A binder for this site on a bacterial MGMT family protein has to cover a patch of leucine, methionine, isoleucine and proline side chains while accommodating the lysines, arginines and aspartates around it. The problem is to fit an oily surface to one and polar partners to the other. All structures and binding outcomes here are computed predictions, with nothing measured in an assay.

Target sequence: MKRSRTPWSTKLRPEMKPKVTTDPKGRGQMLLPTPGLVAEEISTIPFGHLLTVSGLRLRLARRFDADLTCPLMTGIFYNLVAGAAEERLEEAQPALAPYWRVIRDDGSLSPKTPGGPELQAQRLREEGHSIDQVRARLVVTNFREYLFS

Starting binder, a 73-residue minibinder: QEKTYTREEMILMGRFFLRWLRGFFDEEIVDDLFEDFLQDVDAFMEDPEVVELLPDTYEEDEADYLEWERENQ

Each step mutates the working design, the best binder so far, and is judged against it. Residues belong to the binder unless assigned to the target.

Step 1. Does p.Phe25Trp/p.Leu33Arg/p.Leu53Met raise, lower or preserve predicted binding?

Result: It lowers it sharply, leaving no reliable binding arrangement. Phe25, in the loop after helix 1, originally touches target Met16, Lys19, Leu32 and Met73, and Leu53 in helix 3 covers target Met30, Pro71 and Leu72. Leu33 in helix 2 meets target Ile76 and Phe77, probably poor surroundings for arginine's charge.

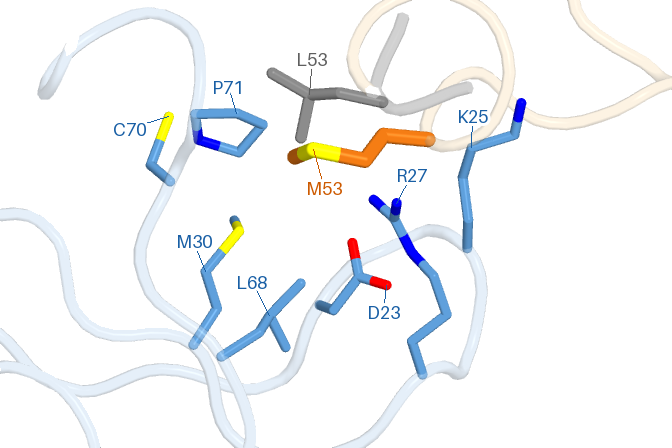
The p.Leu53Met variant on the earlier pose near target Met30 and Pro71, with the old side chain gray, the new one orange and target residues blue. These views use one predicted model apiece and draw its polar contacts as dashes; the text counts only contacts that most of the models share.

Step 2. What verdict describes the predicted binding consequence of p.Phe25His/p.Glu52Arg/p.Leu54Thr?

Result: Decline, and a steep one, with the binder's placement uncertain. Histidine offers a smaller, more polar ring to Phe25's oily pocket. Glu52 and Leu54 hydrogen-bond to target Lys25 through backbone atoms, but arginine at 52 could repel that lysine.

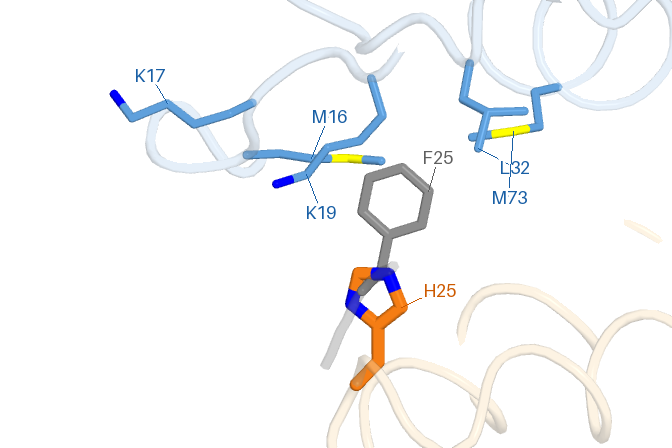
The p.Phe25His variant on the earlier pose, near target Met16, Leu32 and Met73.

Step 3. True or false: p.Phe17Tyr/p.Phe24Trp/p.Phe44Asn changes predicted binding very little.

Result: False; it deteriorates greatly, and no dependable complex emerges. In helix 1, Phe17 rests on target Cys70 and Leu72, and Phe24 on target Lys19, Thr21 and Leu32. Enlarging these rings may crowd them, while asparagine removes the helix 2 ring covering target Leu72 and Ile76.

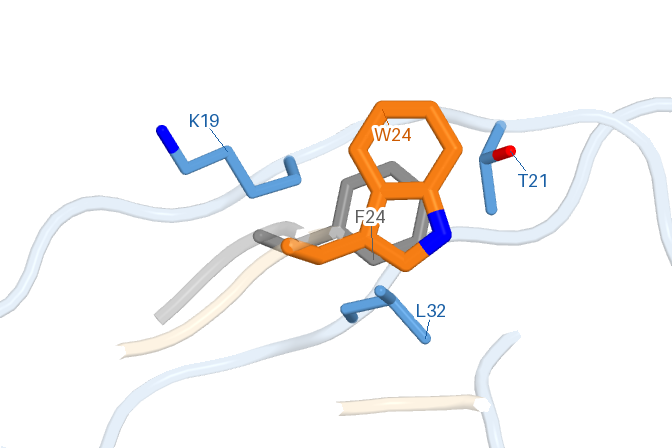
The p.Phe24Trp mutation beside target Lys19, Thr21 and Leu32.

Step 4. What is the predicted verdict on p.Trp20Ala/p.Leu33Phe/p.Glu49Trp?

Result: Strongly detrimental, with no convincing fit. Alanine cannot span target Thr21, Pro24 and Met30 as Trp20 does, and tryptophan cannot make Glu49's salt bridge to target Arg57. Either loss could matter, as could the added bulk at 33.

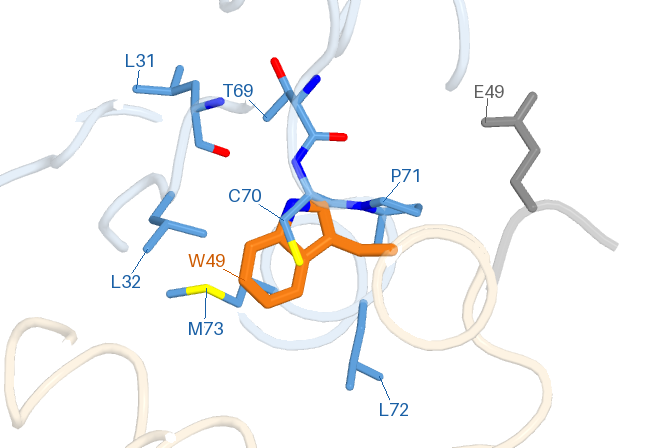
The p.Glu49Trp variant on the earlier pose, near target Cys70, Pro71 and Leu72.

Step 5. Is p.Leu21Lys/p.Phe44Leu/p.Glu49Gln expected to damage binding?

Result: It is, severely, and the model cannot place the binder with confidence. Lysine brings charge to where Leu21 meets target Leu32 and Met73, a likely penalty. Leucine shrinks the side chain at 44, and glutamine neutralizes the partner of target Arg57.

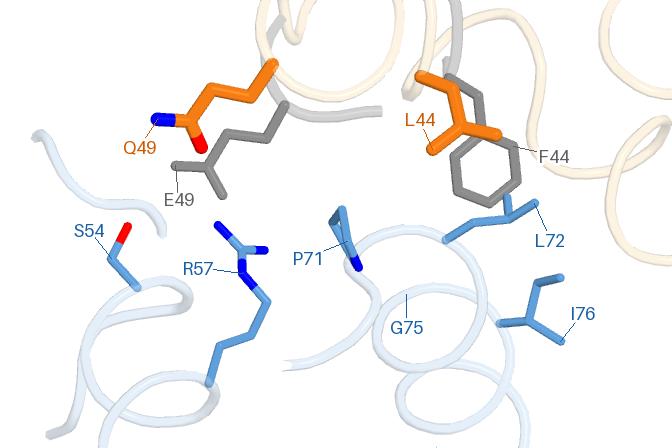
The p.Phe44Leu/p.Glu49Gln mutations on the earlier pose, near target Arg57, Leu72 and Ile76.

Step 6. Does predicted binding rise, fall or hold with p.Leu18Arg/p.Ile29Leu/p.Val50Ile?

Result: It falls a long way, without a trustworthy pose. Leu18 only grazes target Leu72, Ile29 lies against target Arg13 and Met16, and Val50 against target Pro71 and Leu72. The latter two swaps are conservative, so the new charge at 18 is a suspect, though the contacts cannot settle it.

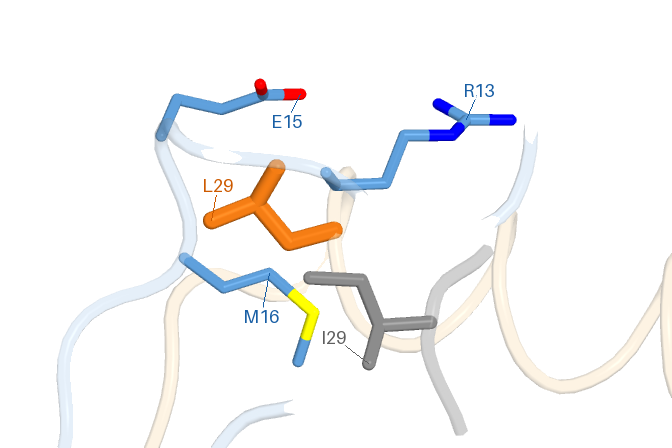
The p.Ile29Leu mutation beside target Arg13, Glu15 and Met16.

Step 7. What is the modelled effect of p.Phe25Lys/p.Glu28Asp/p.Leu53Trp on binding?

Result: Decline, a large one that leaves the complex undefined. Lysine replaces a ring with a positive charge near target Lys19, plausibly a mismatch. Glu28 merely brushes target Arg13, while tryptophan demands much more room than Leu53.

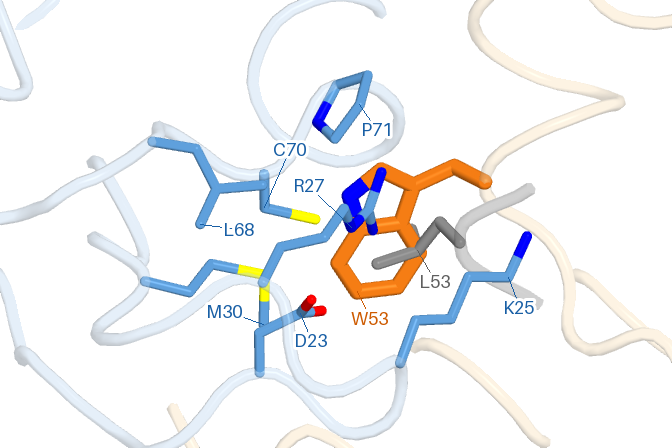
The p.Leu53Trp variant on the earlier pose, near target Arg27, Met30 and Pro71.

Step 8. True or false: p.Glu49Asp/p.Leu53Phe/p.Thr57Asn leaves predicted binding nearly unchanged.

Result: False; it improves, and this becomes the working design. Asp49 keeps the salt bridge to target Arg57 and exchanges contact with target Pro71 for a hydrogen bond to target Ser54, though it remains near the like charge of target Asp105.

Phe53 retains target Met30 and Pro71, leaves target Leu72, and reaches target Cys70 and Arg27, adding a backbone hydrogen bond to the latter. Loop position 57 makes no lasting contact either way. A better-seated helix 3 is a reasonable inference, but no mutation is tested alone.

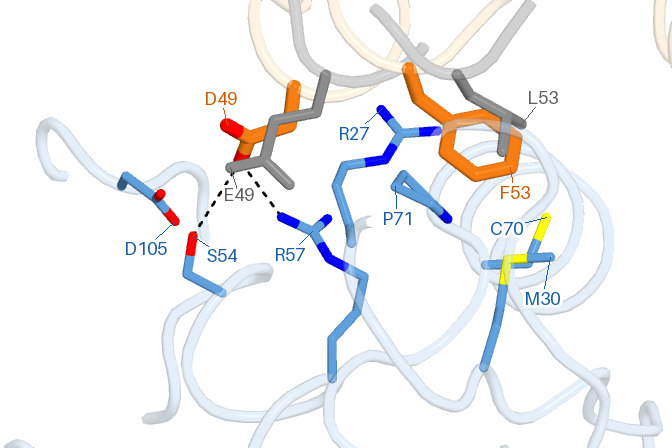
The p.Glu49Asp/p.Leu53Phe mutations among target Arg27, Met30, Ser54, Arg57 and Pro71.

Step 9. How does the prediction judge p.Phe25Tyr/p.Phe37Tyr/p.Gln39Ala?

Result: Neutral, so the working design stands. Tyr25 gains a hydrogen bond to the backbone of target Lys17 but loses target Met73, perhaps an even trade. In helix 2, Tyr37 touches target Leu72 as phenylalanine does, and position 39 stays clear of the target.

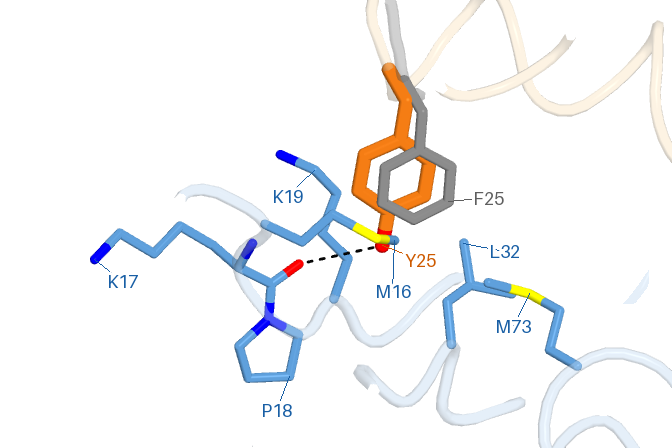
The p.Phe25Tyr mutation near target Met16, Lys17, Lys19 and Met73.

Step 10. Does p.Phe25Ile/p.Ile29Leu/p.Asp36Ser harm predicted binding?

Result: It does; binding suffers badly and the binder shifts. Ile25 keeps none of the ring's steady contacts, suggesting that oiliness alone is insufficient here. Ser36 still touches target Ile76 but forfeits the salt bridge to target Lys11. Leu29 adds target Arg13 to its contact with target Met16.

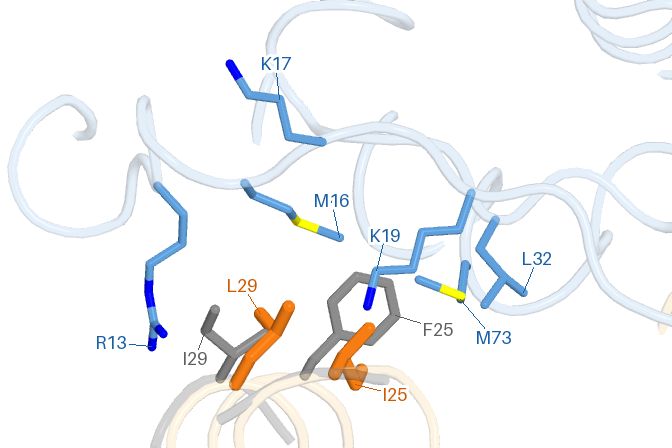
The p.Phe25Ile/p.Ile29Leu mutations near target Arg13, Met16 and Leu32.

Step 11. Is p.Phe25Leu/p.Phe37Leu/p.Ala43Arg predicted to raise, lower or preserve binding?

Result: It lowers it greatly, and the pose moves. Leu25 keeps target Met16 and finds target Phe77, but abandons target Lys19, Leu32 and Met73. Leu37 loses target Leu72, so both leucines may lack the reach of a ring. Arg43 touches target Lys112 as alanine does, now with a like charge.

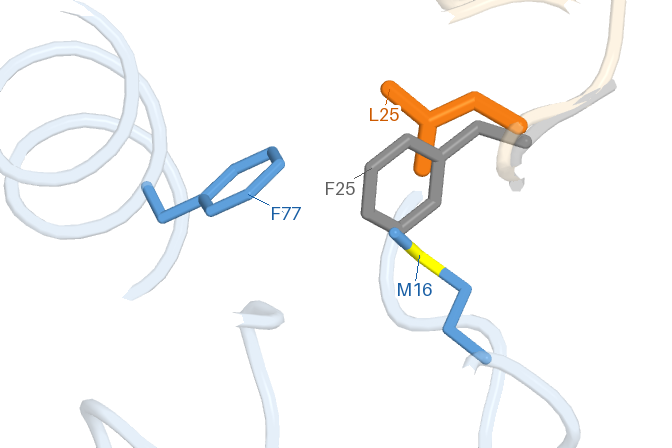
The p.Phe25Leu mutation by target Met16 and Phe77, with the old binder laid onto the new pose.

Step 12. Which word sums up predicted binding for p.Leu18Asp/p.Phe37Leu/p.Glu52Gln?

Result: Decline, a severe one, with no credible placement. Leu18 and Phe37 both lie against target Leu72 in the working design, so a charge at one and a smaller side chain at the other probably spoil that packing. Gln52 also removes a negative charge near target Lys25.

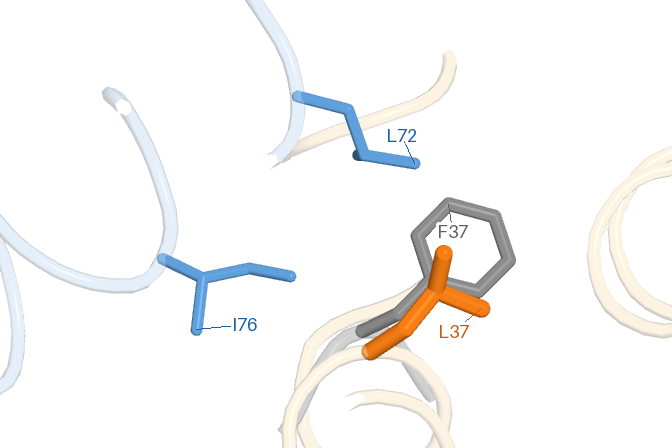
The p.Phe37Leu mutation near target Leu72 and Ile76.

Step 13. True or false: p.Leu18Trp/p.Ile29Trp/p.Glu46Tyr has little effect on predicted binding.

Result: False; it deteriorates sharply. Trp18 extends from target Leu72 to Ile76, while Trp29 still touches only target Met16. Tyr46, late in helix 2, gives up a salt bridge to target Arg137 and a backbone hydrogen bond to target Arg104. Phe25 also loses target Met73, and Asp32 its salt bridge to target Arg13. The extra bulk apparently cannot repay these losses.

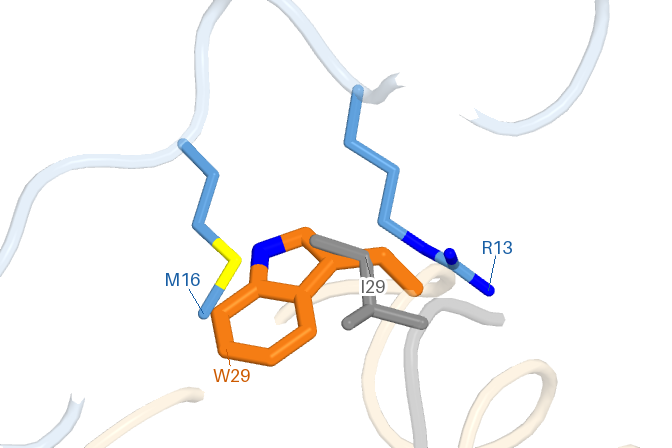
The p.Ile29Trp mutation beside target Arg13 and Met16.

Step 14. What verdict does the model give p.Leu12Glu/p.Leu18Met/p.Phe25Tyr?

Result: Beneficial, making this the new working design. Tyr25 again trades target Met73 for a hydrogen bond to target Lys17's backbone. Met18 only skims target Leu72 and Ile76, and position 12 stays off the interface. In helix 4, Asp61 gains a salt bridge to target Lys25 and Tyr65 meets target Pro24, while Asp49 loses its bond to target Ser54. Tyr25 also appears in the neutral step 9, so the gain cannot be assigned to it alone.

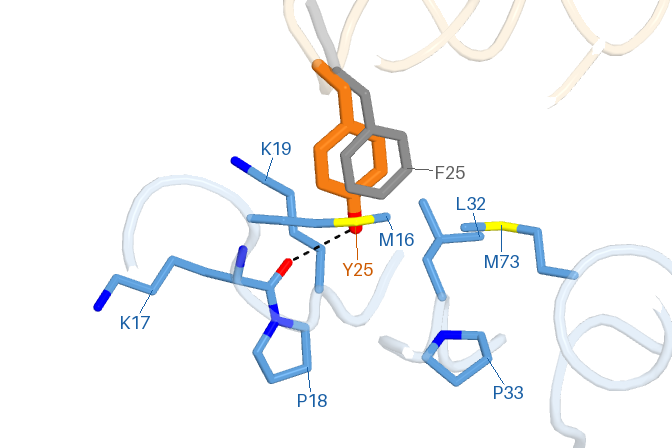
The p.Phe25Tyr mutation among target Met16, Lys17, Lys19 and Leu32.

Step 15. Does p.Asp40Met/p.Asp42Glu/p.Phe53Trp damage modelled binding?

Result: It does; binding suffers. Met40 replaces a hydrogen bond to target Asn79 with packing against target Gly75, Ile76 and Asn79, and Glu42 loses a faint contact with target Lys112. Trp53 keeps phenylalanine's contacts and adds target Leu72, and Phe17 gains target Met73, but Trp68 lets go of target Thr22 and Pro24. The lost hydrogen bonds may outweigh the new packing.

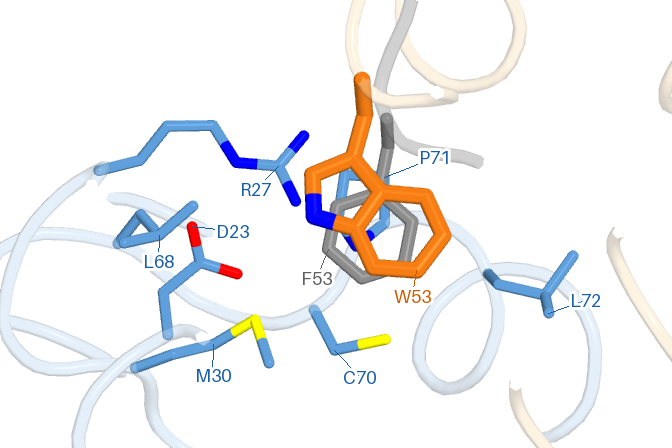
The p.Phe53Trp mutation among target Arg27, Met30, Pro71 and Leu72.

Step 16. Does p.Ile29Glu/p.Ala43Gly/p.Glu60Pro raise, lower or preserve expected binding?

Result: It lowers it. Contacts of position 29 with target Met16 and position 43 with target Lys112 become marginal. Although Phe17 gains target Met73, Tyr25 loses target Leu32 and Asp61 loses target Lys25. Pro60 stays off the target, but proline and glycine may unsettle their helices.

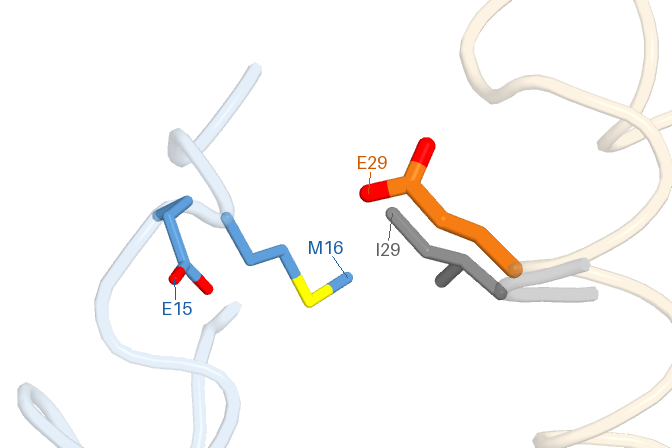
The p.Ile29Glu mutation beside target Glu15 and Met16.

Step 17. What does p.Leu21Ile/p.Asp36Lys/p.Phe44His do to predicted binding?

Result: Decline, a drastic one, with no reliable pose. Isoleucine changes the shape facing target Leu32 and Met73. Lysine reverses the charge beside target Ile76, and histidine brings polarity to Phe44's seat on target Leu72, Gly75 and Ile76. Any of these could contribute.

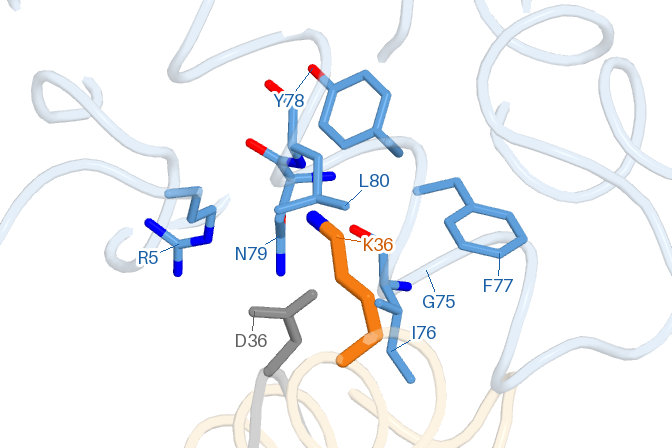
The p.Asp36Lys variant on the earlier pose, near target Arg5, Ile76 and Asn79.

The best design comes from step 14 and carries p.Leu12Glu/p.Leu18Met/p.Phe25Tyr/p.Glu49Asp/p.Leu53Phe/p.Thr57Asn. Its interface is modelled with confidence, and its predicted binding is far better than the starting design's.

Final sequence: QEKTYTREEMIEMGRFFMRWLRGFYDEEIVDDLFEDFLQDVDAFMEDPDVVEFLPDNYEEDEADYLEWERENQ

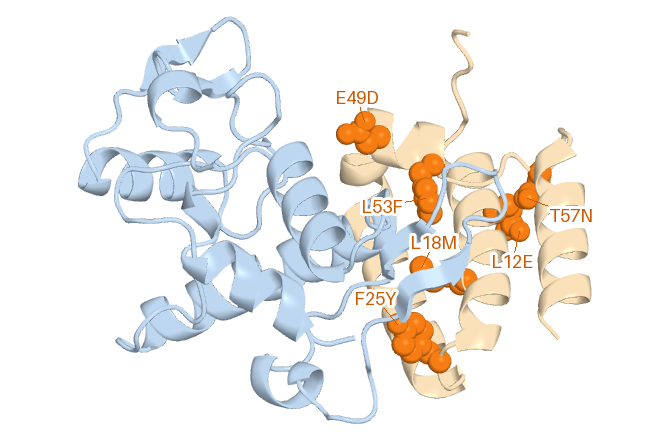
The final complex, with the target pale blue, the binder pale orange and side chains that differ from the start as orange spheres.

Because mutations come in groups, the preferences at individual positions are inferences. The predictions favor a nonpolar core: Phe17, aromatic 37, Phe44 and Val50 around target Leu72, Leu21 and Phe24 on target Leu32, and Trp20 and Phe53 on target Met30, with Ile29 and Leu33 alongside. Position 25 appears to need phenylalanine or tyrosine, since every variant with another residue there fares far worse.

Around that core, the predictions favor acidic side chains at 46, 49 and 61, facing target Arg137, Arg57 and Lys25, and a hydrogen-bonding partner at 40 for target Asn79. They disfavor new charges at 18, 21, 29 and 33, smaller side chains in place of the core rings, and tryptophan bulk gained at the expense of polar contacts.